Nanobody substitutions against a YopX domain protein

The nanobody covered a patch of the target, a YopX protein domain-containing protein, where aromatic and aliphatic side chains lay among acidic ones on strands, loops and a helical stretch. Each substitution was judged by how a computer model rated the interface, so structures and outcomes alike were predicted rather than measured.

Target sequence: MKNYKAWDKVNKEIVDISFIDFKNKAIVSNYWRYGNSKLLSFEDVDFIECTNMRDRDGSLIYDGDILRFEDKLGTYYSYVYQEPSGEWKVDGLSLYDYSPILEKVGNKFENHNLLKESN

Starting nanobody: QVQLQESGGGLVQAGGSLRLSCATSTHLSSINTMAWFRQAPGKEREFVAVLNLGDGSTDYANSVKNRFTISRDNAKNTVYLQMNSLKPEDTAVYYCAATNARRPFYRSRYYLNWGQGTQVTVSS

Folding the sequences together gives this model.
């Protein structure tokens, strides 16, 4: 089973998925900080697929994660996306080839401002 | 994967000119960015010039600005580096590189597709 996270569109946060109830079209996320399980309808979430690739620091990369390019004339950011073929990309580049030399710094759901700062 | 082949290097007197060529194995329309780098003995590869094949924009290292010009010939699937007013300090192996990144890269580490290089030697 592929590792997934979910973007909670209502509360604007990324949650881990403990259980998926396909019959009731809902996910369960355990929030130990709040002391309660969180039940989310499929309509209120976007699923976030793991690419199974790691950045330069060994962190797992998920769909929509933001990677940083540090170049001589400036720093810029691009997010990870999947093409219809199933290939993972960042800035038009193969994620397989580039992830080992790039640093994950956020994701497009929580850190969209970084993408605007890339000119 | 696109293959790149440099040519046009050689020995030239200071003040002279050379034109380097970088032939590509694909149409240039399938490539977003091409760049020239150079490497003198004992030094790291340094940026020389970059061409965005989509919008035609260019940029140059300060040390070569107004002396070097990067250009293209789509019919020949070739990118050029015209080098004028050559100096002994321009002596290096010149490499072309390609990327489909959405912006030009100025650090060589971000180019994963390289030619094999052509030697340029400028005598005083």

Numbering is sequential along each chain and follows no antibody scheme; residues belong to the binder unless marked as the target's. The starting interface came from the third binding loop, CDR3. F105 lay against target F69, Y76 and L93, while Y110 met target F69, E70, D71 and I101. The loop's backbone hydrogen-bonded to target D71, D91 and Y98.

1. Y106N+R109D ranked lower than the starting design. N106 touched target K72 but lacked the tyrosine's packing against target D71 and L73 and its backbone hydrogen bond to that aspartate. D109 gave up a bond to the backbone of target I101. New salt bridges elsewhere apparently did not compensate.

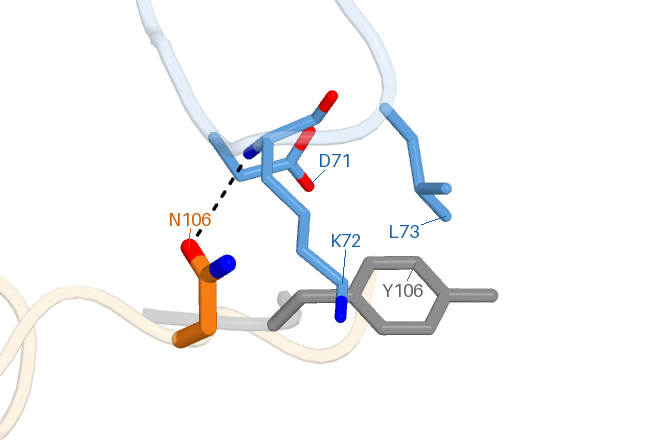
Y106N beside target D71, K72 and L73, with the old side chain gray, the new one orange and target residues blue. Dashes in these pictures mark polar contacts in a single prediction; the discussion ignores those that don't recur across predictions.

2. D59G+R103Y ranked far lower than the start. D59, in CDR2, had only grazed target L73, while R103 had rested on target Y76. The variant could not be placed reliably, so its contacts offered no explanation.

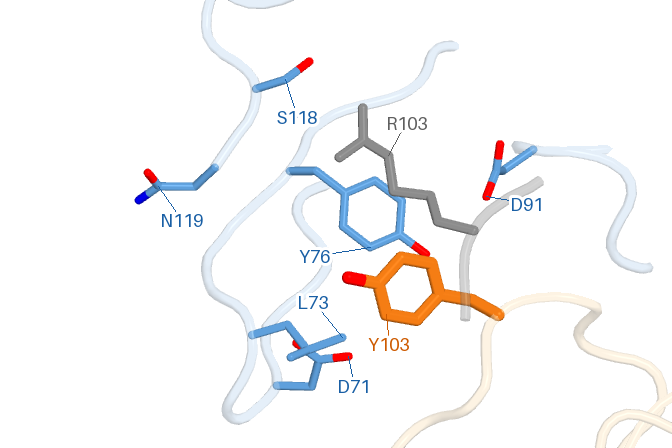
R103Y with target Y76, D91 and S118.

3. With Y106Q+L112Y, the design ranked far lower. The original residues had covered separate parts of the site, Y106 at target D71 and L73, and L112 at the helical target residues D97 and Y98. No dependable pose emerged, and neither substitution could be blamed alone.

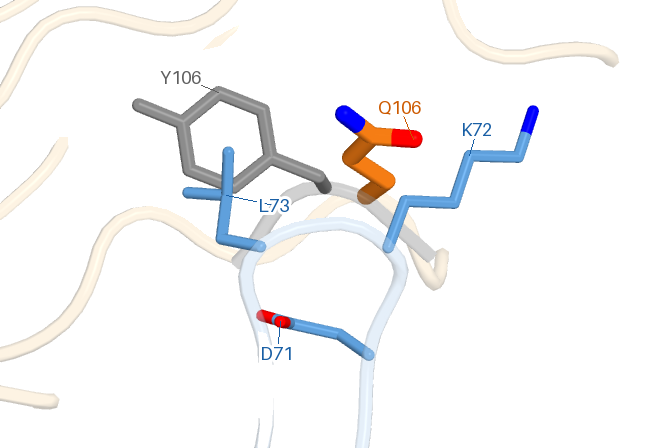
Y106Q next to target D71, K72 and L73.

4. P104M+Y106E ranked lower, leaving the start in place. P104 had made only glancing contact with target D71. A glutamate at 106 might have been repelled by that same aspartate, although the new pose was too uncertain to tell.

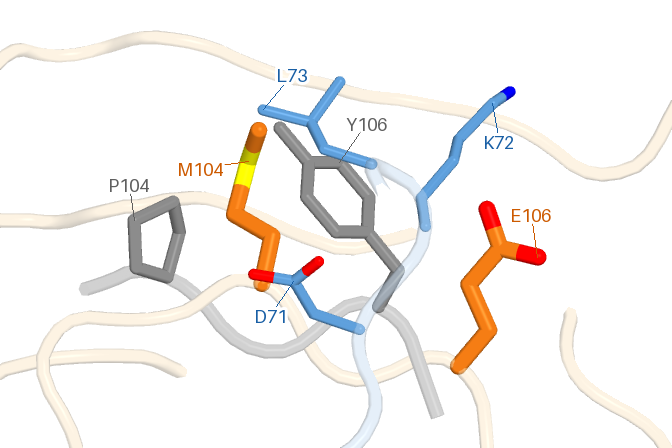
P104M+Y106E near target D71, K72 and L73.

5. R107S+R109E ranked higher and became the best design so far. S107 kept the backbone hydrogen bond to target D71 and added side-chain bonds to that aspartate and the backbone of target K72. E109 lost the bond to target I101 but removed a positive charge from beside target R56. The added bonds, the relieved repulsion or both may have helped.

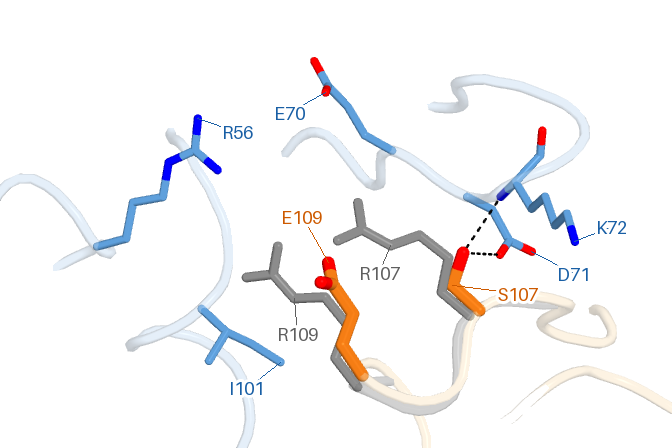
R107S+R109E among target R56, E70, D71, K72 and I101.

6. Y106F+L112N ranked lower than design 5. F106 still met target L73 but no longer packed against target D71. N112 scarcely reached target Y98, where leucine had lain against both it and target D97. F105 also left target L93, so reduced packing was a plausible cause.

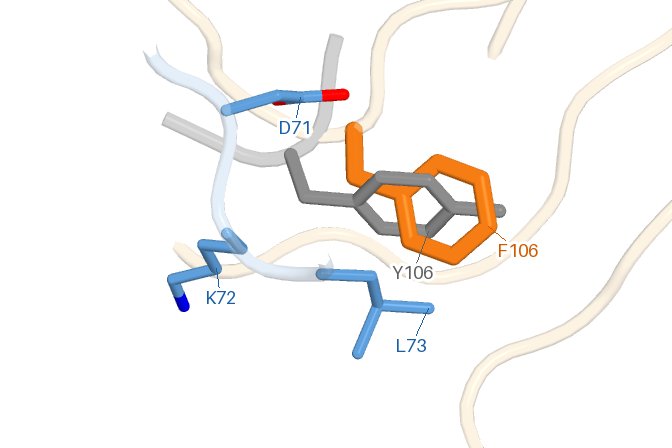
Y106F alongside target D71, K72 and L73.

7. Y106F+Y110R ranked far lower. Y110 had nestled among target F69, E70, D71, I101 and L102. A flexible, charged arginine probably suited this partly hydrophobic surface poorly, though there was no trustworthy pose to confirm it.

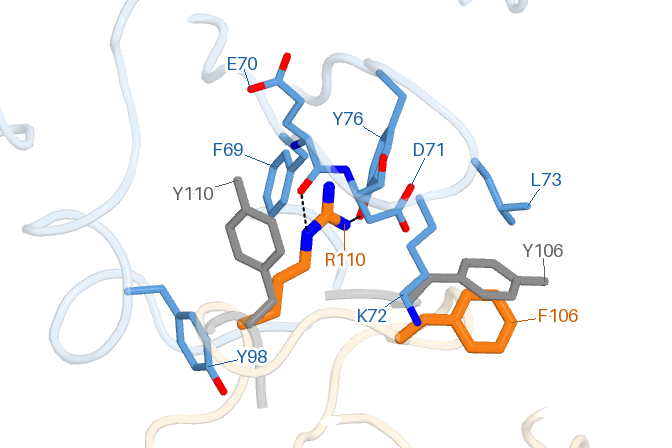
Y106F+Y110R with target F69, E70, D71, L73 and Y98.

8. T99S+R103K ranked about level with design 5, which was retained. Position 99 stayed at the fringe, near target L93. K103 preserved the packing on target Y76 and exchanged arginine's salt bridge with target D91 for a hydrogen bond to the backbone of target S118. That particular salt bridge therefore seemed dispensable.

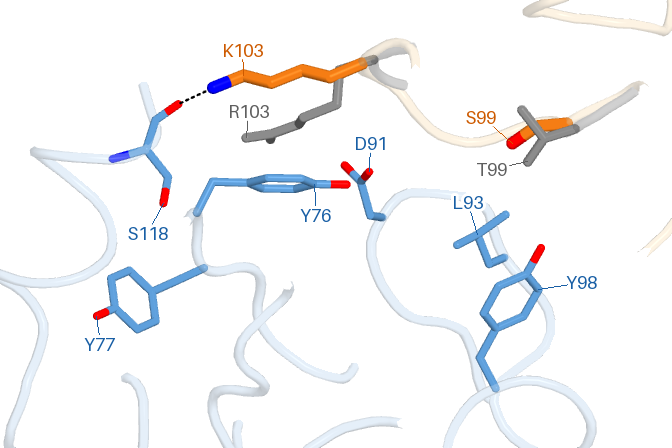
T99S+R103K near target Y76, D91, L93 and S118.

9. The design carrying Y106D+Y110I ranked lower. Its pose shifted, and D106 put a negative charge close to target D71. I110 still touched target F69 and I101 but, having no hydroxyl, lost the bond to the backbone of target E70. Repulsion and the loss of aromatic rings were both possible causes.

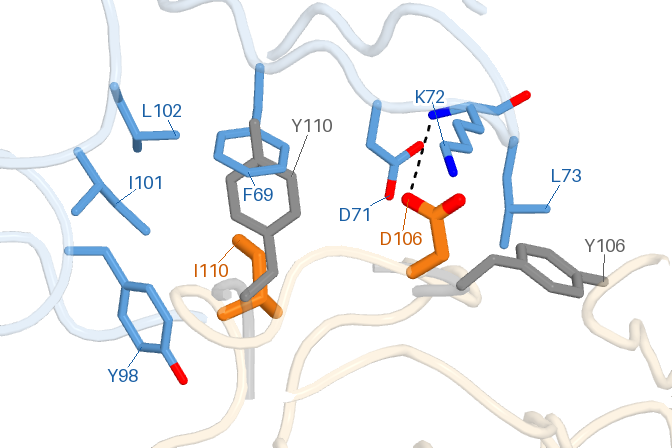
Y106D+Y110I among target F69, D71, K72, Y98 and I101.

10. F105E+Y110I ranked far lower. It removed both rings that had covered target F69, and the binder could no longer be positioned with confidence. A carboxylate would probably be costly to bury where F105 had sat, between hydrophobic side chains and target D71.

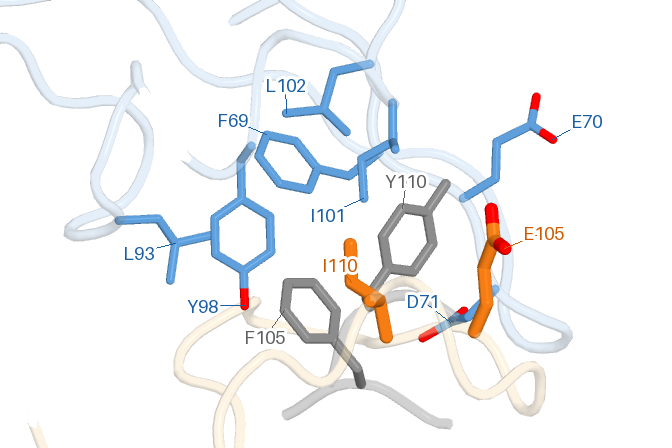
F105E+Y110I beside target F69, D71, L93 and Y98.

11. R103S+L112R ranked lower. S103 stayed on target Y76 and replaced the salt bridge to target D91 with hydrogen bonds. R112 bonded to target D97 and Y98 but packed only on the latter. F105 lost target L93 and Y110 lost target L102, suggesting that extra polar bonds did not repay the lost packing or charge pairing.

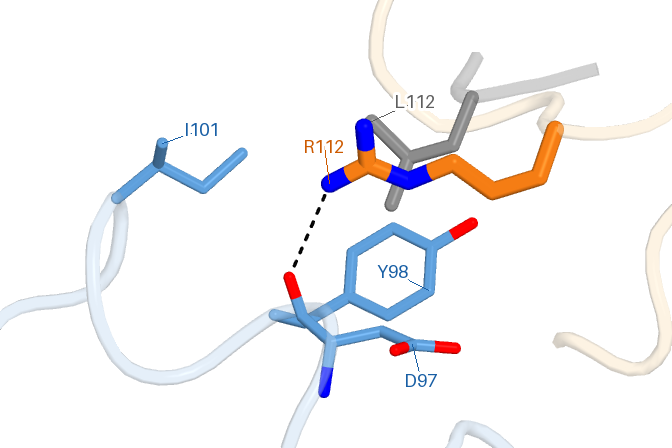
L112R next to target D97, Y98 and I101.

12. N100W+F105L gave a lower-ranked design. Despite its bulk, W100 only skimmed target D91, G92 and L93, as asparagine had. L105 kept target Y76 but lost target F69, D71 and L93, which suggested that leucine could not span the surface the ring had covered.

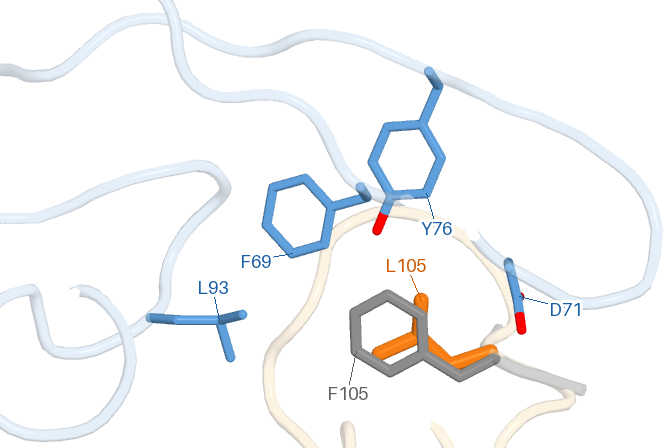
F105L with target F69, D71, Y76 and L93.

13. R103Y+S107A ranked far lower. Y103 rested on target Y76 but could not form a salt bridge with target D91, and A107 lost serine's hydrogen bonds to target D71 and K72. R102 also lost bonds to target Y81 and D91, so polar anchoring appeared to suffer around both aspartates.

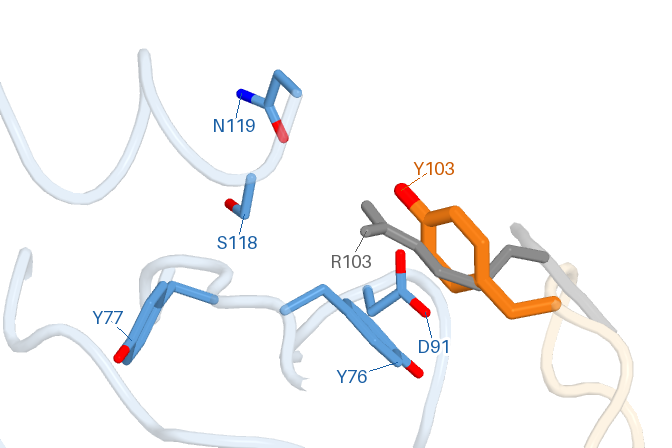
R103Y alongside target Y76, Y77, D91 and S118.

14. With R103N+Y106F, the design ranked far lower. N103 hydrogen-bonded to target D91 in place of the salt bridge. F106 and Y110 did not pack on target D71, and S107 lost its bond to target K72. These modest changes did not readily explain so large a drop.

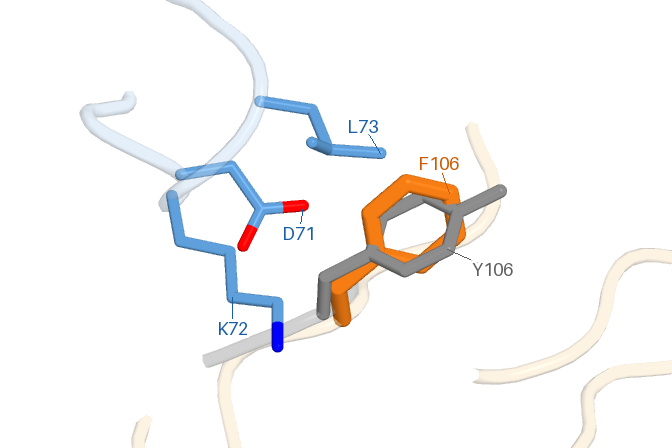
Y106F near target D71, K72 and L73.

15. T33N+Y106Q ranked higher than design 5 and was carried forward. Position 33, in CDR1, had no steady target contact before or after. Q106 kept the backbone bond to target D71 and lay against target K72 and L73. R102 gained packing on target Y81 and R103 a backbone bond to target D91, while F105 and Y110 lost some packing. Y106Q had also appeared in design 3, so its value seemed to depend on the accompanying residues.

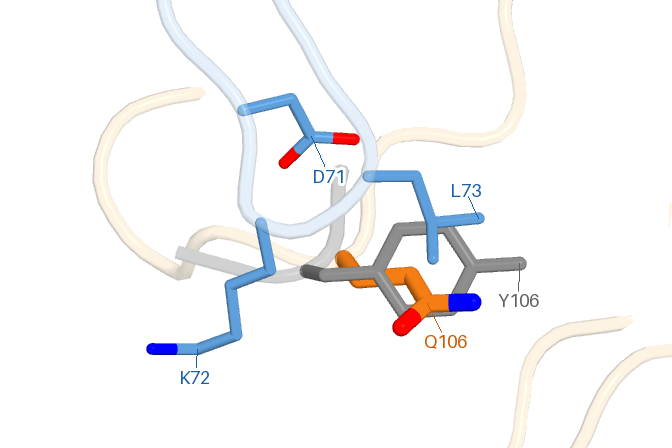
Y106Q beside target D71, K72 and L73.

16. N100T+E109Q ranked higher than design 15, replacing it as the best design so far. Both positions went from marginal contact to hydrogen bonding with the target's backbone, T100 at target G92 and Q109 at target E70. Removing a negative charge near that glutamate may also have helped.

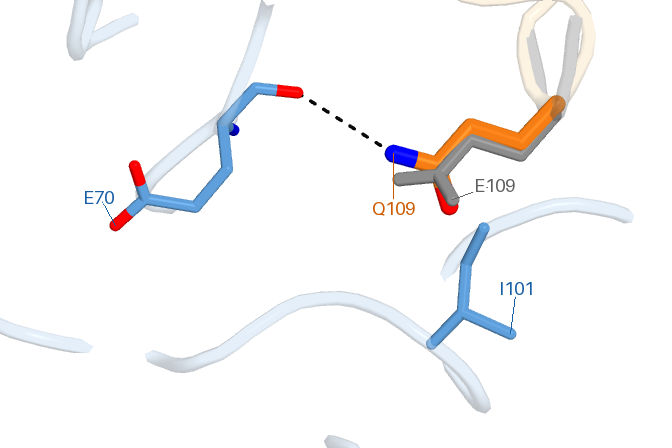
E109Q with target E70 and I101.

17. T99A+Y110E ranked far lower than design 16. T99 had hardly touched the target, whereas Y110 had packed against target F69, E70 and Y98. Trading that ring for a carboxylate beside an acidic residue was the likelier cause, although the variant had no reliable pose.

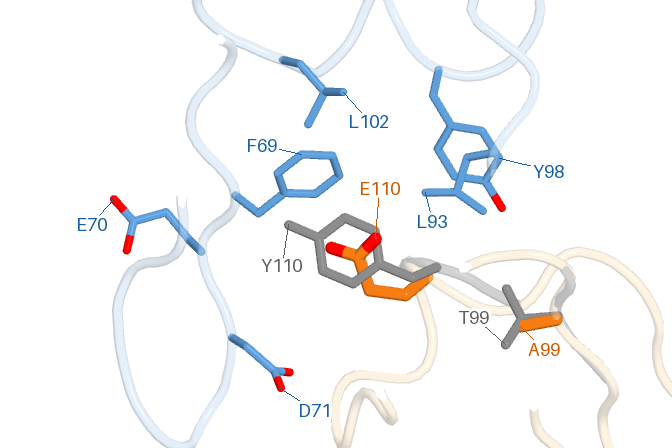
T99A+Y110E laid onto the earlier design's pose, with target F69, E70, L93 and Y98.

18. S107N+Y110F ranked about the same as design 16 and was not adopted. N107 kept the packing and backbone bond at target D71 without serine's side-chain bond. F110 remained on target F69 and Y98. Both it and Q109 lost their bonds to target E70, while Q109 gained a backbone bond to target Y98. The ring at 110 thus appeared to matter more than its hydroxyl.

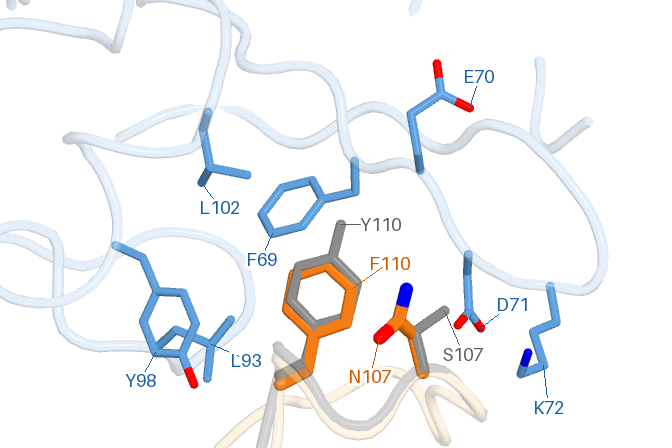
S107N+Y110F among target F69, E70, D71 and Y98.

The best design overall was design 16, which carried T33N+N100T+Y106Q+R107S+R109Q relative to the start. It ranked far higher than the starting nanobody, and its interface was predicted with confidence.

Final nanobody: QVQLQESGGGLVQAGGSLRLSCATSTHLSSINNMAWFRQAPGKEREFVAVLNLGDGSTDYANSVKNRFTISRDNAKNTVYLQMNSLKPEDTAVYYCAATTARRPFQSSQYYLNWGQGTQVTVSS

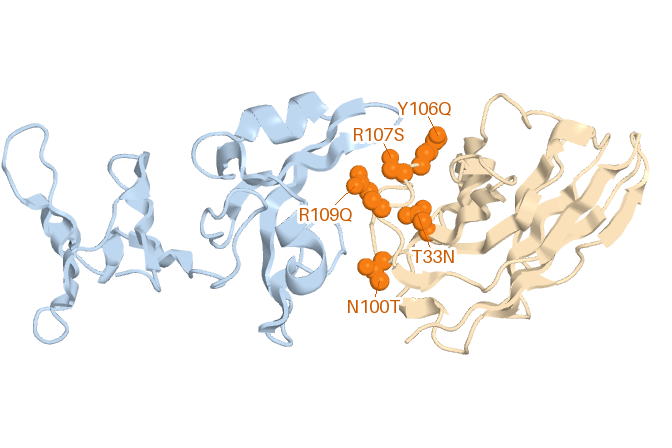
The whole final complex, with the target pale blue, the binder pale orange and side chains that differ from the start as orange spheres.

The predictions favored a CDR3 with aromatic rings at 105 and 110 over target F69, supported by A101 on target L93 and L112 on target D97 and Y98. Around this core, they favored backbone hydrogen bonds from 102 and 103 to target D91, and from 106 and 107 to target D71. R102 also engaged target Y81, and a long, positive side chain at 103, arginine or lysine, lay on target Y76. Neutral polar residues suited the remaining contacts: threonine at 100, glutamine at 106 and 109, and serine or asparagine at 107.

The predictions disfavored removing the ring at 105 or 110, especially for a charged residue. Designs also ranked lower with an acid, asparagine or phenylalanine at 106, an uncharged residue at 103, alanine at 107, or any tested replacement for L112, and arginine at 109 seemed best avoided beside target R56. Because substitutions always came in pairs, each of these preferences remained an inference about predicted binding.